Side-chain swaps in a nanobody directed at an Enterobacterales toxin

The binder, a nanobody, covers a largely helical surface of a toxin from Enterobacterales, together with neighbouring strands and a loop. Hydrophobic side chains on this surface lie among acidic and basic ones. All structures and binding effects described here are computed predictions, and none has been measured.

Target, possibly one domain of the toxin: MYKLSGKAVEDFRGIYDYTLGKFGEEQADRYTDSLGIFLDTLSQMPEIGQDYDAIPEVKKIAFRFHTVYYVIRVDDILIARILHQLMEPRRHW

Starting nanobody: QVQLQESGGGLVQPGGSLRLSCAASGTFSSRYWNGWYRQAPGKERELVASIRSKNKAIYAESVEGRFTISRDNVKNTLYLQMNSLKPEDTAMYYCRDFKSKSWGQGTQVTVSS

This is the structural model for those sequences.
Amino acid sequence: MYKLSGKAVEDFRGIYDYTLGKFGEEQADRYTDSLGIFLDTLSQMPEIGQDYDAIPEVKKIAFRFHTVYYVIRVDDILIARILHQLMEPRRHW
Amino acid sequence: QVQLQESGGGLVQPGGSLRLSCAASGTFSSRYWNGWYRQAPGKERELVASIRSKNKAIYAESVEGRFTISRDNVKNTLYLQMNSLKPEDTAMYYCRDFKSKSWGQGTQVTVSS
Repeated sequence: MYKLSGKAVEDFRGIYDYTLGKFGEEQADRYTDSLGIFLDTLSQMPEIGQDYDAIPEVKKIAFRFHTVYYVIRVDDILIARILHQLMEPRRHW
Repeated sequence: QVQLQESGGGLVQPGGSLRLSCAASGTFSSRYWNGWYRQAPGKERELVASIRSKNKAIYAESVEGRFTISRDNVKNTLYLQMNSLKPEDTAMYYCRDFKSKSWGQGTQVTVSS
């Protein structure tokens, strides 16, 4: 299972709103539903992400136009951020 | 422009419950999220729960399983049911309508023994 940090909840909602404004509700639903499925799948094999060099213990993995940053915990993963691939990660943490 | 008014805050003991309400002067959009933010002293305002018209809701880990967001489109009111309250939940709580980008004035929740 996965959990969302407070910042990741805002990231997720922001992805929906951006996609809604640019591409409409159907695309916003599809993209964010797919993202949710991906996060659930990631929680089952969390070791597949790459180490994020800037922050110890954080892993990163790409999902389409976004990078998911997460931490592996004993019984789950914590999604720390979900940032657009063109954003500078250090300024948005 | 949509005006938002929060209510339902107060002082409560740990383990207690409160229900926050946010009355809107206009209609909430079924296509946009609405959310509850909170801000504790010395901390940044954070989104704790957000909801959209298809019964989709997302929660920050810190409140998941304890808080429930809901929206009544007939009454144009957003709710936050807060159960099993902890001292860490002490904050000013704000409602936001993401279409109009409006904020309410806030309602104080204080959890202390």

Numbering is sequential along each chain and follows no antibody scheme. Initially, the nanobody's binding loops (CDRs) meet target Phe12, Arg13, Tyr16 and nearby helical residues, while its framework reaches target Lys3, Leu4, Glu10 and Arg73. Each design carries swaps in the nanobody and is compared with the template, the best design so far.

1. Phe28Gly removes a CDR1 ring that has no steady contact with the target. Predicted binding is weaker, and the starting sequence remains the template. The complex cannot be modelled with confidence, and no lost contact explains why. Glycine may loosen the loop in this background.

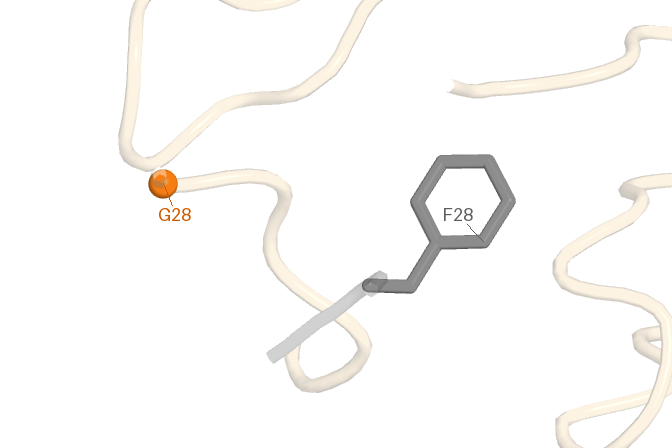
Phe28Gly is overlaid on the earlier pose, with the old side chain gray and the new residue orange; target residues, blue in close-ups, are too distant to appear. Only one of the repeated predictions is pictured each time, with dashes for its possible hydrogen bonds; some don't hold up in repeat predictions, and the text doesn't count them.

2. Arg52Tyr/Ser53Gly/Ser100Thr alters CDR2 and CDR3. Arg52 packs against and hydrogen-bonds to target Tyr16 and forms a salt bridge with target Asp29, while neither serine makes steady contact. The design is superior by the score and becomes the template. Tyr52 lies against target Phe12 and Tyr16, Gly53 grazes target Tyr16 and Asp29, and Thr100 makes no lasting contact. Binder Ile58 loses target Val9. Aromatic packing may outweigh the lost salt bridge, but no single swap can be credited.

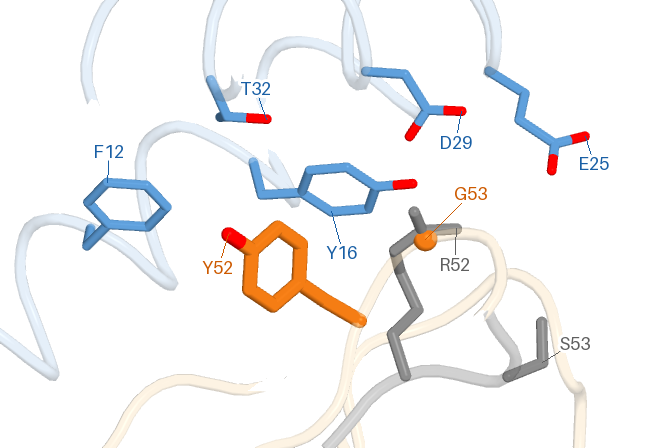
Arg52Tyr and Ser53Gly are shown with target Phe12, Tyr16, Glu25, Asp29 and Thr32.

3. Gly53Leu/Phe98Tyr enlarges the glycine that skims target Tyr16 and Asp29 and adds a hydroxyl to the CDR3 ring resting on target Arg13. A large predicted loss follows, and the template stands. No reliable binding arrangement emerges. Leucine may crowd CDR2, or the hydroxyl may fit poorly, and the two effects cannot be separated.

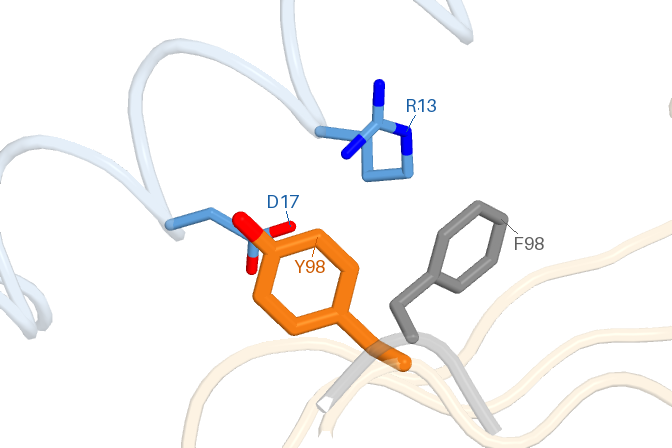
Phe98Tyr is overlaid on the earlier pose beside target Arg13 and Asp17.

4. Ser29Ala/Trp33Tyr changes CDR1, where Ser29 has no steady contact and Trp33 now lies against target Phe12, Arg13 and Tyr16. The pair is predicted to be advantageous and is carried forward. Tyr33 instead meets target Asp17 and Leu20, and Ala29 stays out of contact. The smaller ring with its polar tip may suit this mixed acidic and hydrophobic patch, although an indirect contribution from alanine remains possible.

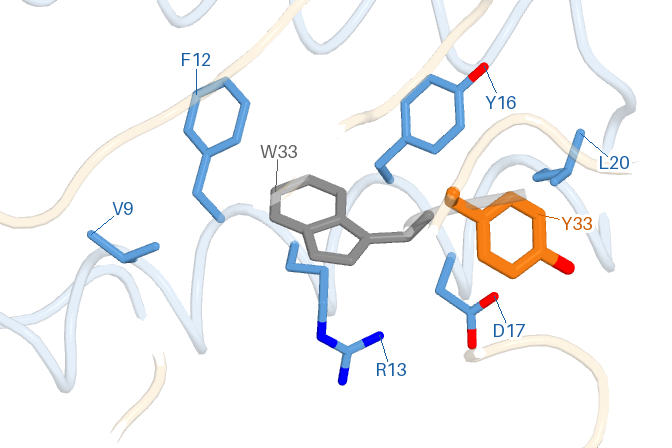
Trp33Tyr is shown with target Val9, Phe12, Arg13, Tyr16, Asp17 and Leu20.

5. Tyr52Phe removes only the hydroxyl from the ring that contacts target Phe12 and Tyr16. Predicted binding is much weaker, so Tyr52 stays. The nanobody's placement becomes uncertain. A polar tip appears to matter here, yet the template shows no hydrogen bond from this hydroxyl to the target, so the contacts leave the loss unexplained.

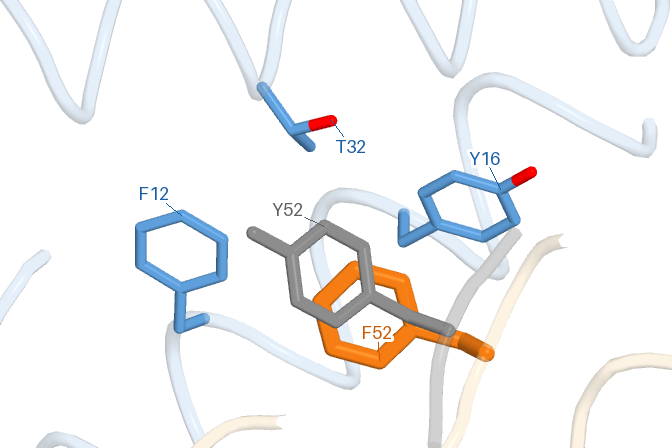
Tyr52Phe is shown with target Phe12, Tyr16 and Thr32.

6. Arg31Lys/Tyr52Arg/Gly53Ser restores the original CDR2 residues and changes a CDR1 arginine that lacks steady contact. Tyr52 rests on target Phe12 and Tyr16, and Gly53 brushes target Tyr16 and Asp29. The combination is predicted to be tolerated, with no clear change, and the template is kept. Arg52 retains the aromatic contacts, hydrogen-bonds to target Thr32 and pairs with target Asp33. Ser53 hydrogen-bonds to target Asp29, and Lys31 forms a salt bridge with target Glu25, but binder Tyr33 leaves target Leu20. The added polar bonds may merely offset that loss and the cost of shedding water.

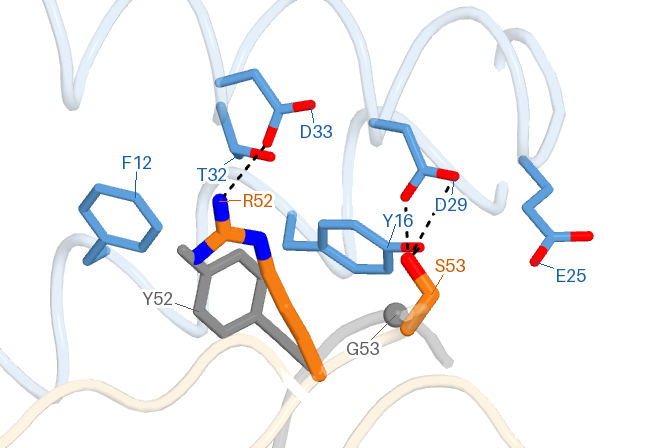
Tyr52Arg and Gly53Ser are shown with target Phe12, Tyr16, Glu25, Asp29, Thr32 and Asp33.

7. Ile58Phe places a ring at the CDR2 position that touches target Leu4 and Phe12. The design is far inferior by the score and is set aside. It yields no dependable model of the complex. Phenylalanine matches the hydrophobic surroundings but is probably too bulky for the space.

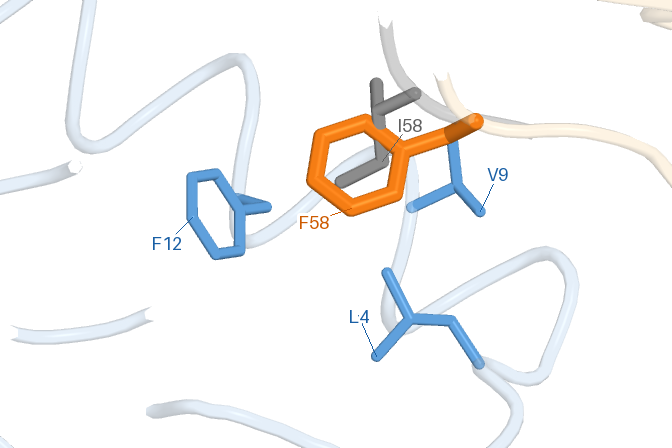
Ile58Phe is shown with target Leu4, Val9 and Phe12.

8. Ile58Val trims one carbon from the same side chain, which lies against target Leu4 and Phe12. The result is a large predicted gain, and Val58 enters the template. Valine keeps only target Phe12, but binder Tyr52, Lys56 and Glu61 gain packing with target Arg13, Phe12 and Leu78, respectively. Binder Leu47 loses target Glu10. The shorter side chain plausibly lets its neighbours settle closer to the toxin.

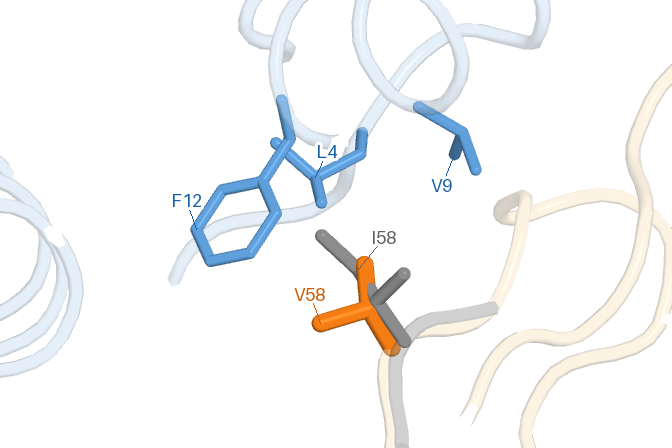
Ile58Val is shown with target Leu4, Val9 and Phe12.

9. Gly53Ile/Lys56Arg/Phe98Asn changes three contacting residues. Gly53 grazes target Tyr16, Lys56 lies along target Phe12 and pairs with target Asp33, and Phe98 covers target Arg13. The set is predicted to be severely damaging and is not retained. The model gives no trustworthy position for the nanobody. Crowding at 53, a broader charged group at 56 and loss of the ring at 98 could each contribute.

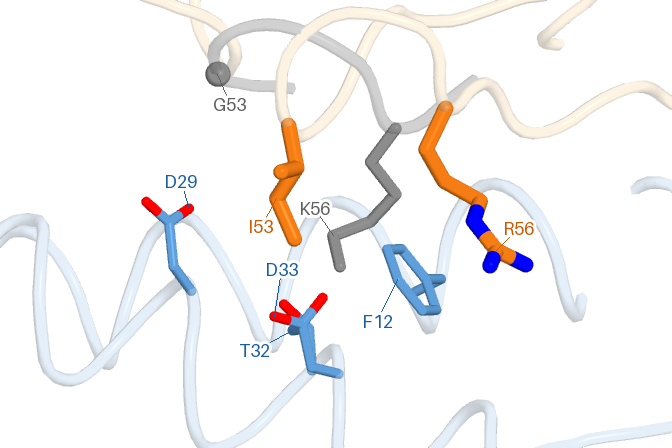
Lys56Arg and Gly53Ile are overlaid on the earlier pose with target Phe12, Asp29, Thr32 and Asp33.

10. Tyr52Trp enlarges the ring that now contacts target Phe12, Arg13 and Tyr16. Predicted binding is far weaker, leaving the template unchanged. No well-defined complex is obtained. The rigid double ring may not fit a site that accepts tyrosine or flexible arginine.

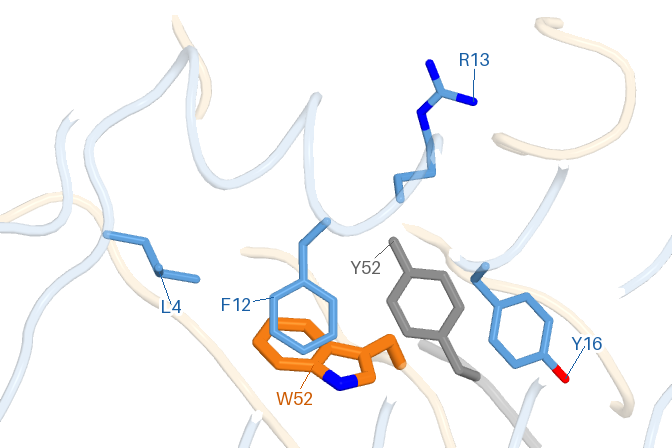
Tyr52Trp is shown with target Leu4, Phe12, Arg13 and Tyr16.

11. Tyr52Phe/Gly53Gln removes the hydroxyl from the ring against target Phe12, Arg13 and Tyr16, and lengthens the residue that skims target Tyr16. The predicted loss is large, and neither swap is kept. Phe52 preserves the ring contacts, while Gln53 only brushes target Tyr16, Glu25 and Asp29. Binder Leu47 regains target Glu10, and binder Glu61 loses target Leu78. These small shifts hardly explain the outcome, which agrees with design 5 but may also involve glutamine.

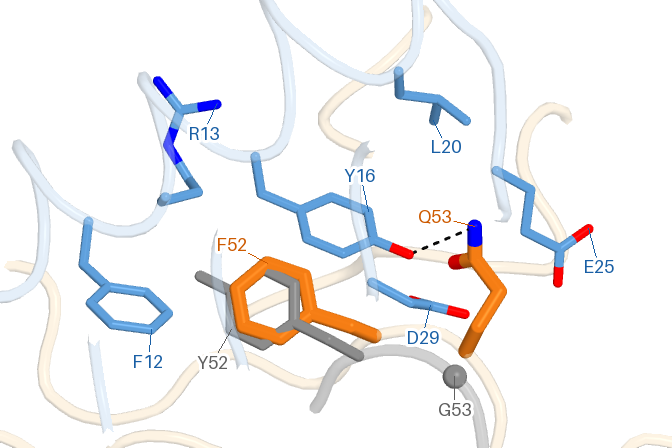
Tyr52Phe and Gly53Gln are shown with target Phe12, Arg13, Tyr16, Leu20, Glu25 and Asp29.

12. Phe28Gly/Asn34Ala shrinks two CDR1 residues, neither in steady contact with the toxin. The design is superior by the score and becomes the template. Neither new residue makes a lasting contact, so any explanation is indirect, perhaps involving loop shape. Phe28Gly alone gave a predicted loss in design 1, and either Ala34 or the swaps adopted since could account for the difference.

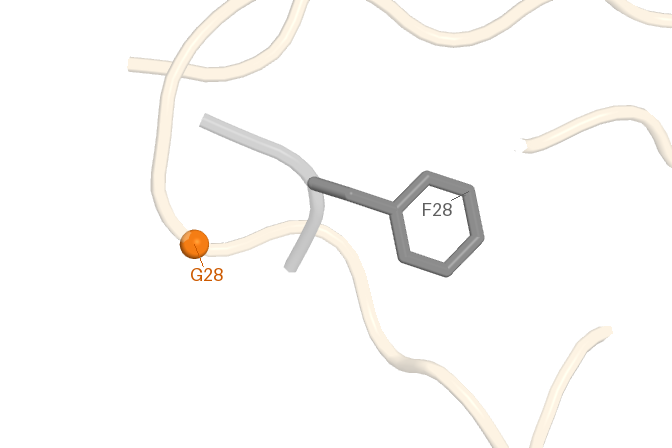
Phe28Gly is shown with the old binder overlaid on the new pose and no target residue near enough to draw.

13. Tyr52Leu/Val58Phe replaces the ring on target Phe12, Arg13 and Tyr16 and the valine now touching target Val9 and Phe12. The pair is predicted to be highly damaging, and the template holds. The binding geometry is left unresolved. Phe58 may crowd the site, as inferred in design 7, and Leu52 offers neither a ring nor a polar tip.

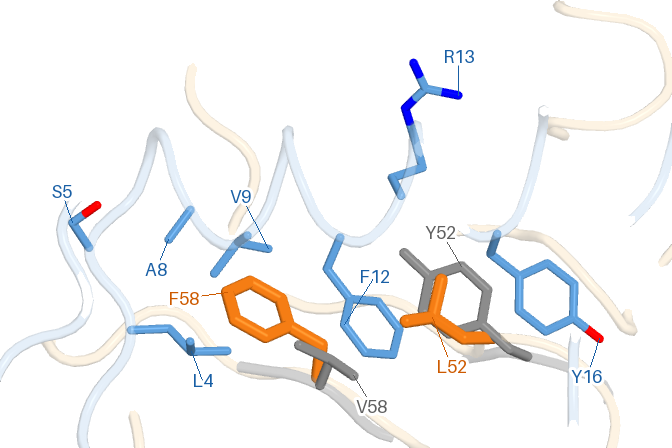
Tyr52Leu and Val58Phe are overlaid on the earlier pose with target residues including Leu4, Val9, Phe12, Arg13 and Tyr16.

14. Tyr32Arg/Lys99Ser changes a CDR1 ring that only grazes target Glu25 and a CDR3 lysine without steady contact. Predicted binding is essentially unchanged, and the swaps are not adopted. Arg32 forms a salt bridge with target Glu25, while Ser99 makes no stable contact. A charge pair at the interface edge probably adds little because water competes for both partners.

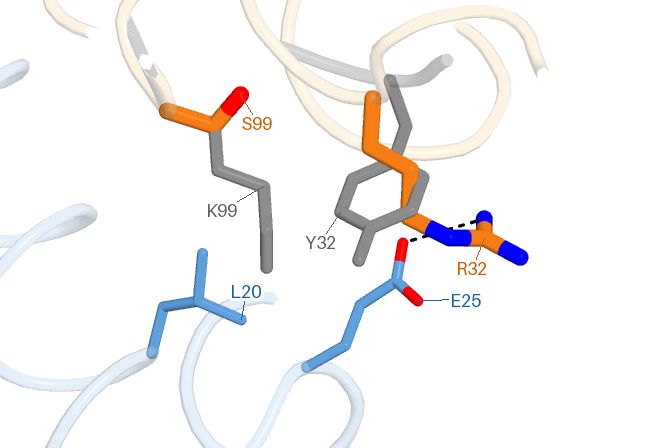
Tyr32Arg and Lys99Ser are shown with target Leu20 and Glu25.

15. Tyr32Asn/Tyr59Leu replaces two lightly engaged rings, Tyr32 near target Glu25 and CDR2 Tyr59 near target Leu4 and Val9. The design is about level by the score, so the template remains. Asn32 has no persistent contact, and Leu59 brushes the same residues as the tyrosine did. Both rings appear to contribute little.

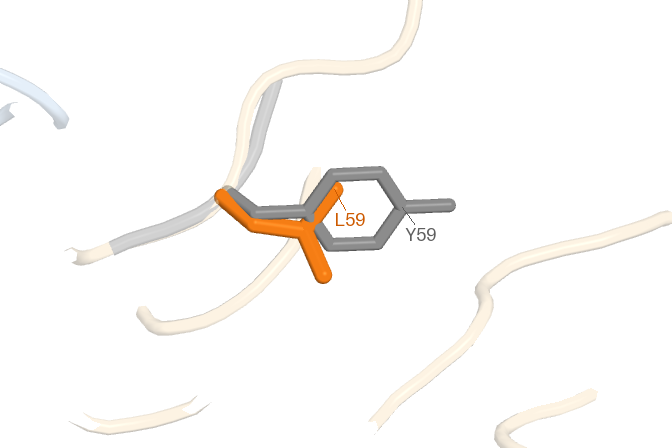
Tyr59Leu is shown with no target residue near enough to draw.

16. Tyr33Lys replaces a ring that now lies against target Tyr16, Asp17 and Leu20 and hydrogen-bonds to that aspartate. A large predicted loss results, and Tyr33 is retained. Lys33 contacts and forms a salt bridge with target Asp17 but gives up the other partners. Binder Lys56 also loses its packing with target Phe12 and Thr32. The charge pair apparently cannot replace the ring's broad coverage.

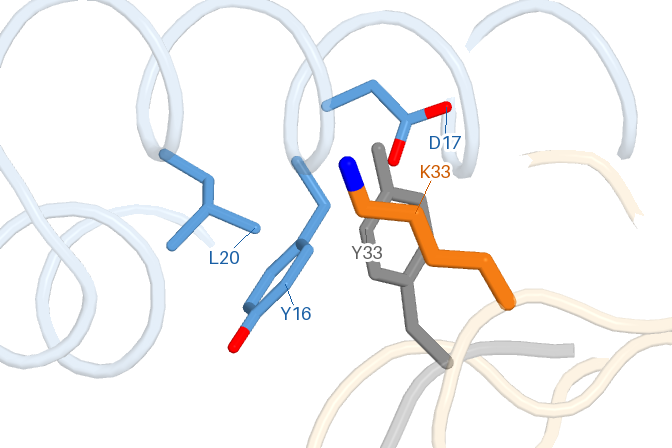
Tyr33Lys is shown with target Tyr16, Asp17 and Leu20.

The best overall is design 12, which carries Phe28Gly/Ser29Ala/Trp33Tyr/Asn34Ala/Arg52Tyr/Ser53Gly/Ile58Val/Ser100Thr. It is far superior to the start by the score, and its interface is modelled with confidence.

Final nanobody: QVQLQESGGGLVQPGGSLRLSCAASGTGASRYYAGWYRQAPGKERELVASIYGKNKAVYAESVEGRFTISRDNVKNTLYLQMNSLKPEDTAMYYCRDFKTKSWGQGTQVTVSS

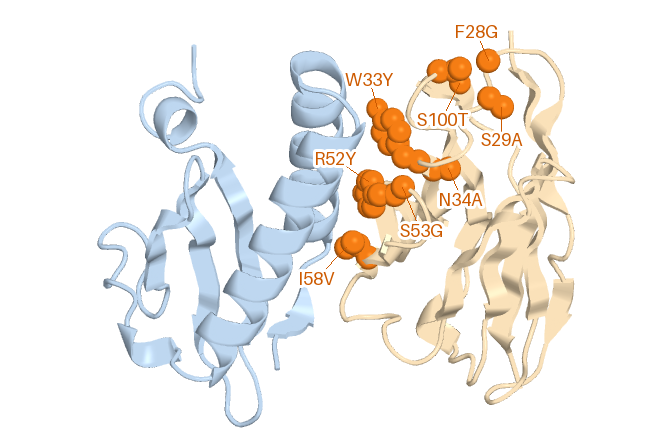
The final complex is shown with the target pale blue, the binder pale orange and side chains that differ from the start as orange spheres.

The predictions favor closely fitted packing around target Val9, Phe12, Arg13 and Tyr16. Binder position 58 prefers the small hydrophobic valine to isoleucine or phenylalanine. Position 52 suits tyrosine, with arginine tolerated in one combination, suggesting a need for both packing surface and a polar tip. Tyrosine at 33 covers target Tyr16 and Leu20 while hydrogen-bonding to target Asp17.

Binder Lys56 pairs with target Asp33 and hydrogen-bonds to target Thr32 and the Asp29 backbone, while binder Phe98 rests on target Arg13. Both were changed only in combinations, so their individual importance is uncertain. The untested framework contacts persist: binder Tyr37 with target Glu10, binder Leu47 with target Val9 and Arg13, binder Glu61 with target Lys3, Leu4, Arg73 and Leu78, and binder Glu64 with target Lys3. Binder Arg96 lies near the like-charged target Arg13, a possible liability that is also untested.

The predictions disfavor phenylalanine or tryptophan at binder position 52, phenylalanine at 58 and lysine at 33. They lean toward glycine or serine at 53, although larger residues appeared only alongside other swaps. Designs that add a salt bridge to target Glu25 show no predicted gain, so the fit of the central side chains appears to matter more than extra peripheral charge.